# Mutating a minibinder against a DUF4402 domain-containing protein

The target was a DUF4402 domain-containing protein from Alteromonadaceae, possibly a single domain of it.

Target sequence: MTDNAFSFGKIAVTNNSSVSSIQMSRSGRASATNNIYIIELGTPGVYSLTDMPPYTVINFSANVPAYSSSTIPGTQQFILRAVDMPSSVNTGQAGIAQFTIGGVLETSGLGGTYISPASYNIDLAIDISY

Starting binder: MLTIIILSISVKVVPLNKDEYTEEDLEGFDEEEEDDDGEYYLSFYAYNFINPNSDKYSKYKIELRLKKKDNGRYKKLDLKIELIEKSN

In silico complex, binder last:
């Protein structure tokens, strides 16, 4: 269950001849390097696992790097380089656990352009074991 | 038990590295002015934090200066990035 979707917000990209990055903390602050400027602050992801066994440690493994997708020809893509999340959570008595995710998003650094006003999406796969 | 969940992560982009812009490219600018010479000045504010654990930030005004062409596109004439505020 998604309690708050992870968004890096709205950014400006002034150049893509080298890699630029934006880092989002689990607390919701962000910093950018090189050629990214933050127009609108995003939000870290907040998610709930429900209907889990009570008092159970749930282990996470995020599948990074992950790449953005777009059907628009000629656009550069973003790379989710890293995630900031707990390695595990405990479900407690209710069989429910909440976790927060931040991360690091990079431009490709390969020249070319990004397309506005389109949103770019990254599908992050997280392995869960318990 | 092993399973996989998929989380959708998003970002929206204003590209400032183009030589020409369409009307769609220019959606999202806060201000638009046209001067007597037919030049368009589009701007917005942008921010950066010192690091993801700090409330200290820098605020910028980003201004794109354009000239409308006969074909309805806009040629980039200049991009100005100006630091206008720095919190302590």
């Amino acid at each position: 269950m998604t309690d708050n979707a992870f968004s890096f917000g709205k950014i400006a990209v002034t150049n893509n001849s080298s890699v630029s990055s934006i880092q989002m903390s689990r607390s919701g602050r962000a910093s950018a390097t090189n050629n990214i400027y933050i127009i609108e602050l995003g939000t870290p992801g907040v998610y709930s696992l429900t209907d889990m066994p009570p008092y159970t440690v749930i282990n996470f493994s995020a599948n990074v790097p992950a790449y953005s997708s777009s059907t628009i020809p000629g656009t550069q893509q973003f790379i989710l380089r890293a995630v900031d999340m707990p390695s595990s959570v405990n479900t407690g008595q209710a069989g429910i656990a909440q976790f927060t995710i931040g991360g690091v998003l990079e431009t490709s650094g390969l020249g070319g352009t990004y397309i506005s006003p389109a949103s770019y999406n990254i599908d992050l796969a997280i392995d869960i074991s318990y | 038990m092993l399973t996989i969940i998929i989380l959708s992560i998003s970002v929206k982009v204003v590209p400032l590295n183009k030589d020409e812009y369409t009307e769609e490219d220019l959606e999202g600018f806060d201000e638009e002015e046209e001067d007597d010479d037919g030049e368009y000045y589009l701007s917005f504010y942008a921010y950066n934090f010192i690091n993801p654990n700090s409330d200290k930030y820098s605020k910028y005004k980003i201004e794109l200066r354009l000239k409308k062409k006969d074909n309805g596109r806009y040629k980039k004439l200049d991009l100005k990035i100006e630091l206008i505020e720095k919190s302590n």

All structures and binding effects described here were computed rather than measured, and may be mistaken.

## Variant 1: P15D and F49I

With P15D and F49I, the modelled interface improved over the starting design. Pro15, at the end of the binder's first strand, had rested against target Tyr114 and Ser116. Asp15 hydrogen-bonded to the backbone of Tyr114, bonded through its own backbone to Ser116, and touched target Thr113. Unlike proline, aspartate offers a polar side chain and a backbone NH, which may suit this target loop.

In the binder's third strand, Ile49 touched target Ser31, whereas Phe49 had paired with Ala30. Either mutation could have supplied the gain, and both were kept in the reference, the best design so far.

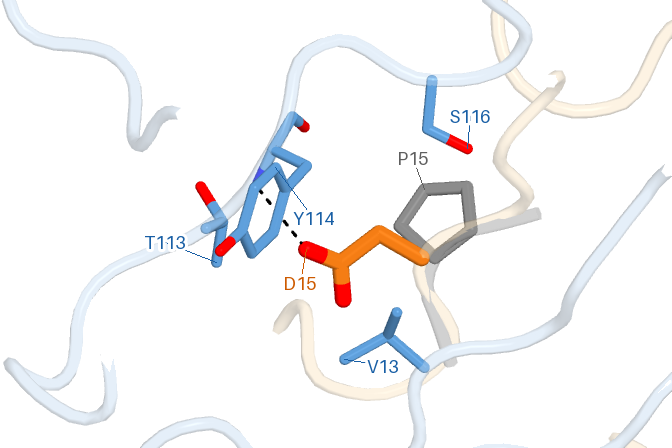
P15D, with the old side chain in gray, the new one in orange, and target residues including Thr113, Tyr114 and Ser116 in blue. In every panel, a dashed line is a polar contact in that particular model; a bond that most other predictions lack is treated as absent in the text.

## Variant 2: K12E, V13F, K18R and I62E

The combination of K12E, V13F, K18R and I62E came out far behind the reference in the prediction. Binder Val13 had nestled against target Phe78, while the larger Phe13 lost that contact and reached Ile115 and Ser116. Binder Arg18 switched from target Thr113 to Ser116, and binder Asp15 lost its bond to Tyr114, suggesting a disturbed fit along the loop. Both glutamates kept their predecessors' contacts, although Glu62 put a charge against target Tyr37.

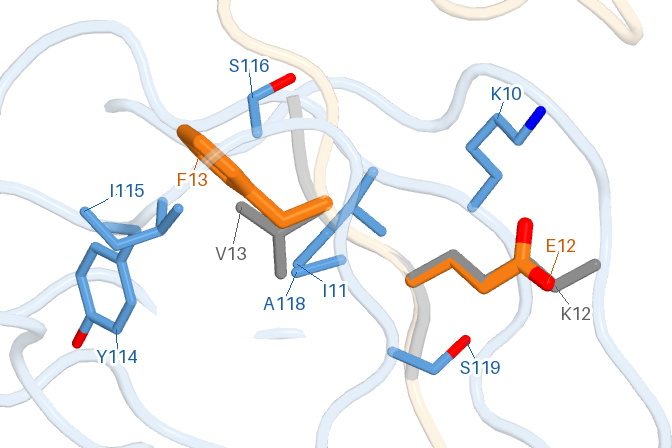
V13F and K12E beside target Lys10, Tyr114, Ile115 and Ser116.

## Variant 3: K12L, N48Q and P52I

K12L, N48Q and P52I left the prediction about level, so the reference stayed. Binder Leu12 added contacts with target Ala118 and Ser119. The longer Gln48 reached the backbone of target Asn34 and Ile36, while Ile52, in a binder loop, gave up target Leu41. The added contacts brought no net benefit.

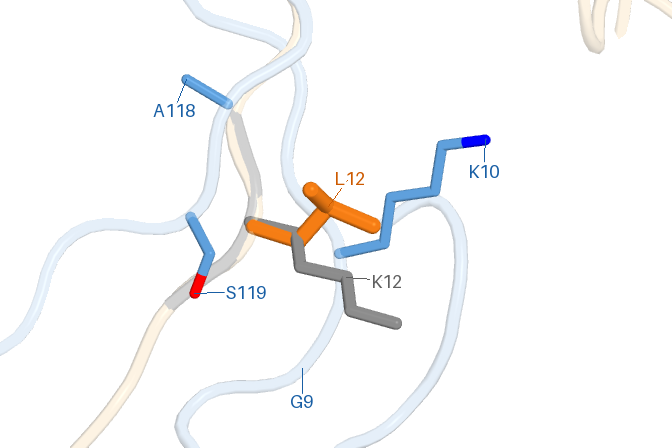
K12L with target Gly9, Lys10, Ala118 and Ser119.

## Variant 4: V13F and L16V

After V13F and L16V, the modelled interface deteriorated. Binder Phe13 retained target Phe78 this time, but binder Asp15 again lost its bond to Tyr114. In the loop after the first strand, Leu16 had touched target Ala12 and Thr14 and made a backbone hydrogen bond with target Val13. The shorter valine kept only Thr14. Extra bulk at one site and reduced reach at the other may both have contributed.

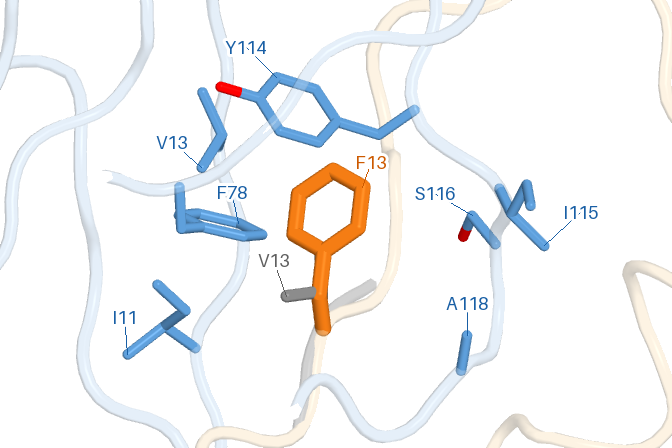
V13F among target Val13, Phe78, Tyr114 and Ser116.

## Variant 5: L7Y and I81V

Pairing L7Y with I81V made little difference to the prediction, and neither was kept. Binder Tyr7 preserved leucine's contacts with target Tyr47 and Ile126 and extended to Phe99 and Ile101, so there appeared to be room for a ring. Meanwhile, Val81 in the binder's fifth strand lost target Thr14, and binder Ile5 lost its side-chain contact with Ile126.

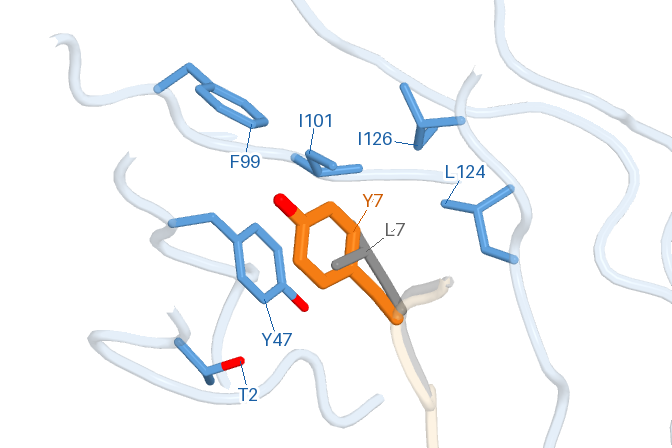
L7Y near target Tyr47, Phe99, Ile101 and Ile126.

## Variant 6: V13A, D15N, K18R and A46G

The variant carrying V13A, D15N, K18R and A46G fell behind in the prediction. Binder Ala13 no longer reached target Val13 or Tyr114, and Gly46 lacked the methyl group that had met target Tyr37 and Ile39. Binder Asn15 preserved aspartate's hydrogen bonds, but both it and Arg18 lost target Thr113. Thinner packing across several sites was a plausible cause.

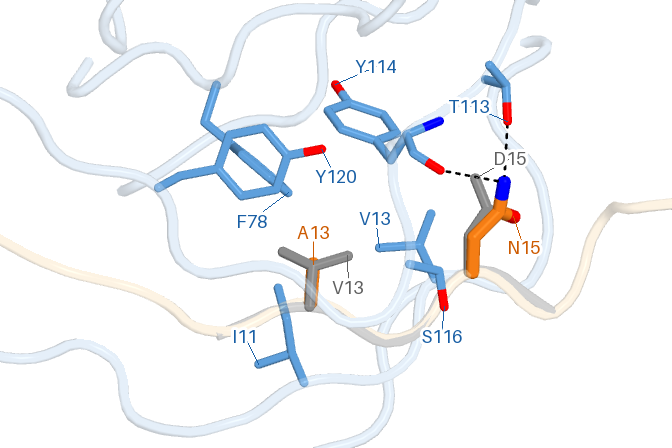
V13A and D15N with target Phe78, Thr113, Tyr114 and Tyr120.

## Variant 7: V11A and P52I

With V11A and P52I, the modelled interface held roughly steady, and the reference was retained. Binder Val11 had sat among target Phe8, Ile11, Phe78 and Leu105, whereas alanine kept only the backbone pairing with Tyr120. Binder Ile52 again lost target Leu41. The contacts did not explain why shedding so much hydrophobic packing cost so little.

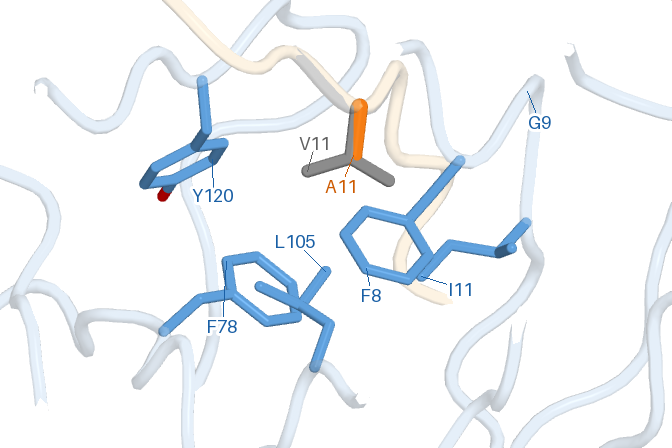
V11A facing target Phe8, Ile11, Phe78 and Leu105.

## Variant 8: V11F and V14I

V11F and V14I finished about even with the reference in the prediction and were not adopted. Binder Phe11 occupied the same hydrophobic patch, trading target Ile11 for side-chain contacts with Tyr120 and Ile122. Binder Ile14 added target Lys10. Position 11 thus seemed to tolerate both small and large nonpolar side chains.

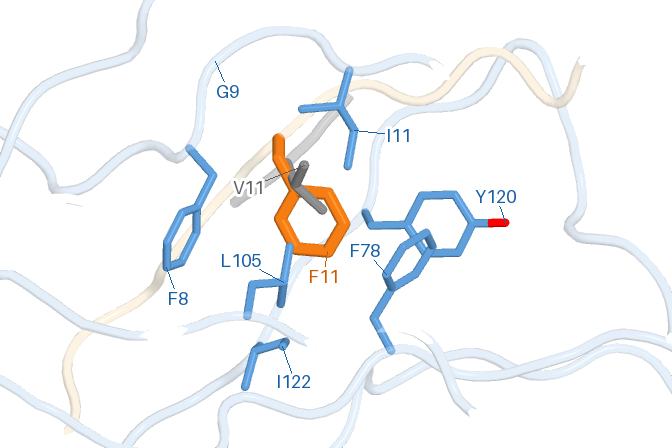
V11F among target Phe8, Phe78, Leu105, Tyr120 and Ile122.

## Variant 9: D15N, E24W, G28P and Y47T

Together, D15N, E24W, G28P and Y47T made the modelled interface deteriorate sharply. The binder shifted, its Val14 and Leu16 lost backbone bonds to target Val13, and its Asn15 held only a bond to Ser116. Binder Thr47 lost the pairing that tyrosine had made with target Ile38. In the binder's helix, neither Trp24 nor Pro28 made a lasting target contact.

Proline can disrupt helices and may have encouraged the shift. Asn15 had kept its hydrogen bonds in variant 6, so it probably did not act alone.

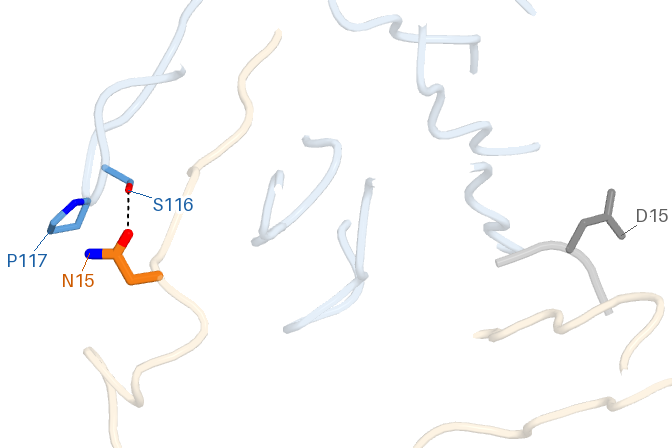
D15N near target Ser116 and Pro117, with the old binder overlaid on the new pose.

## Variant 10: I6L, L16I and Y60W

I6L, L16I and Y60W put the design far behind in the prediction. Like valine before it, binder Ile16 lost target Ala12 and the backbone bond to target Val13, hinting that branching next to the backbone fitted poorly here. Binder Leu6 lost target Asp123, while Trp60 stayed against Tyr37. Binder Asp15 and Lys18 also parted from target Thr113.

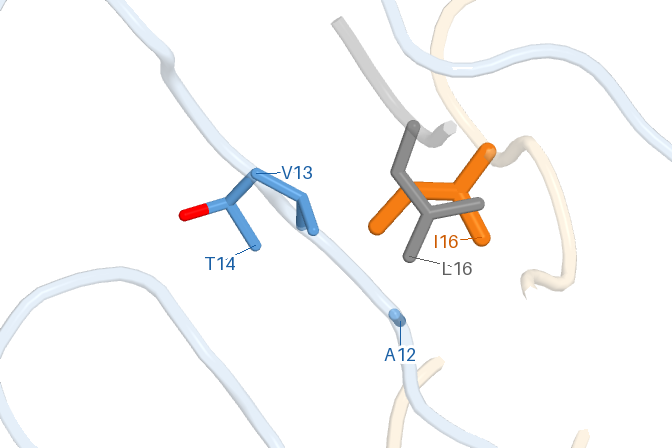
L16I beside target Ala12, Val13 and Thr14.

## Variant 11: I5V, V13S, N17Y and N53H

Under I5V, V13S, N17Y and N53H, the modelled interface deteriorated. In the binder's loops, Tyr17 gained target Asn16, Gly111 and Gly112, and His53 bonded to the backbone of target Ser27. In its first strand, however, Val5 lost packing against target Ile126, and the small, polar Ser13 lost target Val13, Tyr114 and Tyr120. The hydrophobic losses may have outweighed the loop gains.

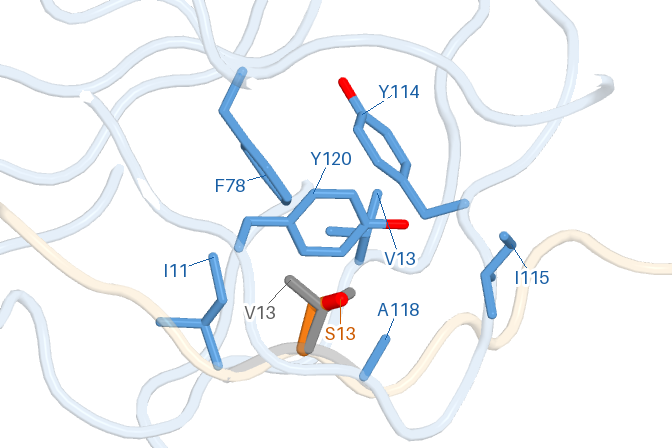
V13S with target Val13, Phe78, Tyr114 and Tyr120.

## Variant 12: S8T, V11A, K18L and N48Q

The set of S8T, V11A, K18L and N48Q came out ahead in the prediction and became the reference. In the binder's first strand, Ser8 had only grazed the target, whereas Thr8 lay against Asn121 and hydrogen-bonded to Asp123. Threonine also favors strand geometry. Binder Gln48 again bonded to the backbone of target Asn34 and Ile36, Leu18 kept target Thr113, and Ala11 again shed its hydrophobic contacts.

V11A and N48Q had each appeared in a neutral variant, which pointed toward S8T, K18L or the combination as the source of the gain.

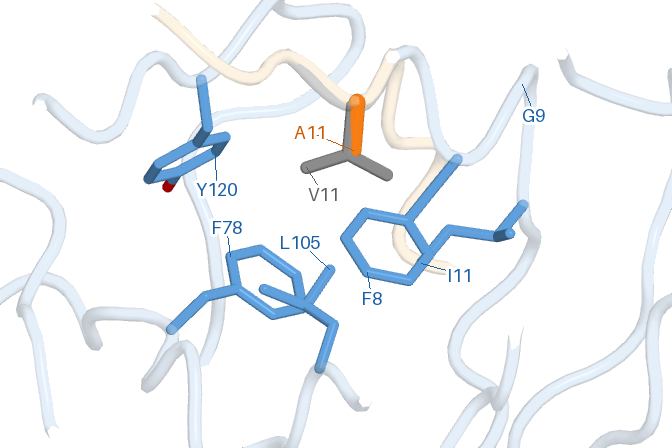
V11A near target Phe8, Phe78, Leu105 and Tyr120.

## Variant 13: V14I, G28L and P52I

Adding V14I, G28L and P52I improved the modelled interface, and all three entered the reference. Binder Gly28 had made no stable target contact, but Leu28 reached from the helix to target Pro117, taking over from binder Asp25. Binder Ile14 added target Lys10, while Ile52 only brushed target Gly28 and Leu41.

Leucine suits both a helix and a nonpolar proline ring, and the other two mutations had appeared in neutral variants. G28L was therefore a plausible contributor, though it was never tested alone.

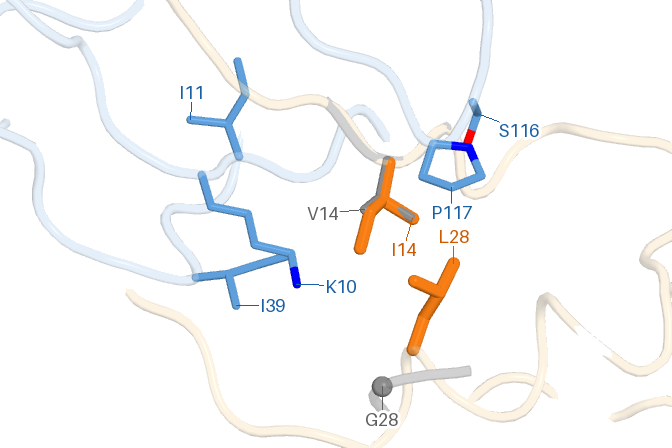
V14I and G28L with target Lys10, Ile39 and Pro117.

## Variant 14: I5Y, Y47L, Q48M and L79V

With I5Y, Y47L, Q48M and L79V, the design dropped far behind the new reference in the prediction. Binder Met48, lacking glutamine's amide, lost the bonds to target Asn34 and Ile36. Backbone pairing changed too: target Ala32 switched from binder position 48 to Ile49, and binder Ile50 lost target Ala30 and Ile38. Binder Leu47 kept its backbone bond, Val79 lost target Thr14, and Tyr5 traded packing against target Ile126 for Leu49. A loosened third strand may explain part of the decline.

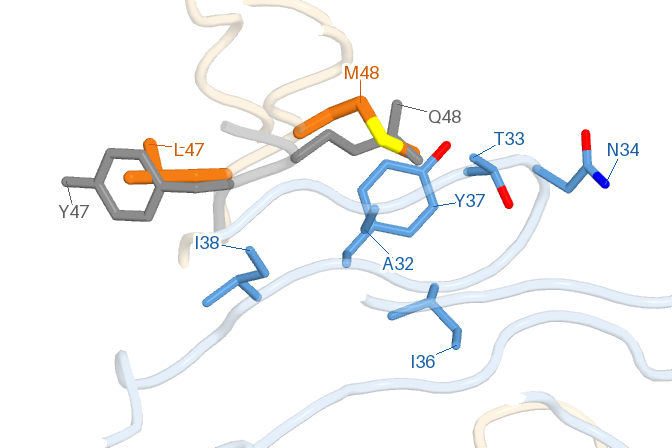
Q48M and Y47L beside target Ala32, Asn34, Ile36, Tyr37 and Ile38.

## Variant 15: I5Y, I6F, V13Y and Q48F

I5Y, I6F, V13Y and Q48F came out far behind in the prediction. The binder could not be placed reliably, so its new contacts were unknown. Aromatic rings had replaced three compact side chains in its first strand and the hydrogen-bonding Gln48, making crowding a possible but unconfirmed cause.

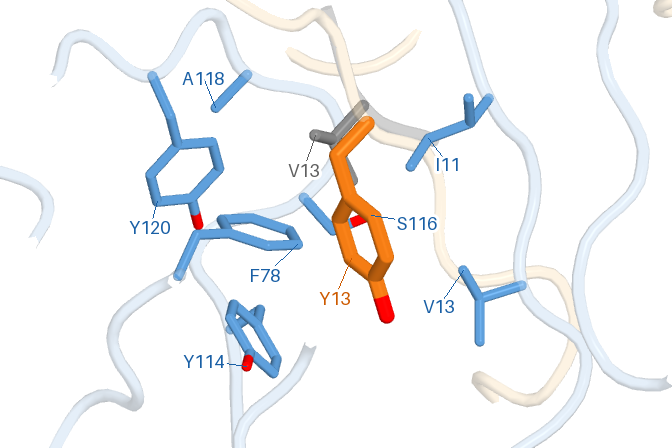
V13Y with target Ile11, Phe78, Tyr114 and Tyr120.

## Variant 16: I5L and A11E

Following I5L and A11E, the modelled interface deteriorated greatly. Binder Glu11 hydrogen-bonded to the backbone of target Phe8 and Gly9, but brought a charge against the nonpolar Phe8 and Leu105. Stripping water from that charge may have cost more than the bonds repaid. Binder Leu5 exchanged packing against target Ile126 for Leu49, and binder Met1 and Ser10 lost backbone bonds to target Tyr130 and Phe6, so either mutation could have mattered.

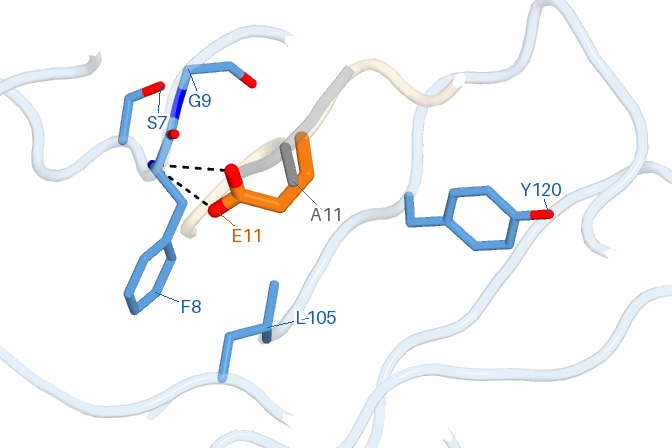
A11E near target Phe8, Gly9, Leu105 and Tyr120.

## The design with S8T, V11A, V14I, P15D, K18L, G28L, N48Q, F49I and P52I

Variant 13, which inherited the mutations of variants 1 and 12, was the best overall. It came out far ahead of the start in the prediction, with a confidently modelled interface.

Final binder: MLTIIILTISAKVIDLNLDEYTEEDLELFDEEEEDDDGEYYLSFYAYQIININSDKYSKYKIELRLKKKDNGRYKKLDLKIELIEKSN

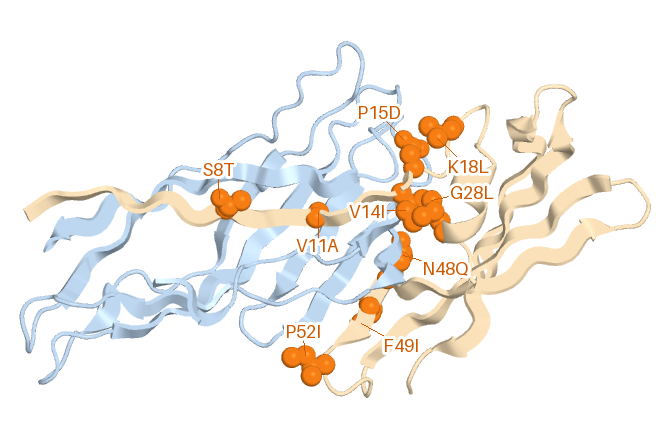
The final complex, with the target in pale blue, the binder in pale orange, and side chains that differ from the start as orange spheres.

## What this target wants from a binder

The predictions favored a long first strand paired through its backbone with target residues from Ala118 to Tyr130 on one side and from Phe6 to Val13 on the other. Binder Ile5, Leu7, Ile9 and Val13 supplied hydrophobic packing, followed by a hydrogen-bonding Asp15 and by Leu16 against target Ala12 and Thr14. The third strand formed another anchor, with Gln48 bonding to the target backbone and joining binder Ala46, Tyr60, Ile62 and Ile81 around target Tyr37. Threonine at binder position 8 and leucine at 28 accompanied predicted gains.

Binder position 11 accepted nonpolar side chains of different sizes, but the predictions argued against glutamate there. They also disfavored variants that replaced binder Ile5, Val13 or Tyr47, put valine or isoleucine at 16, made 48 nonpolar, or placed proline at 28. Because mutations always came in groups, each of these preferences remains an inference.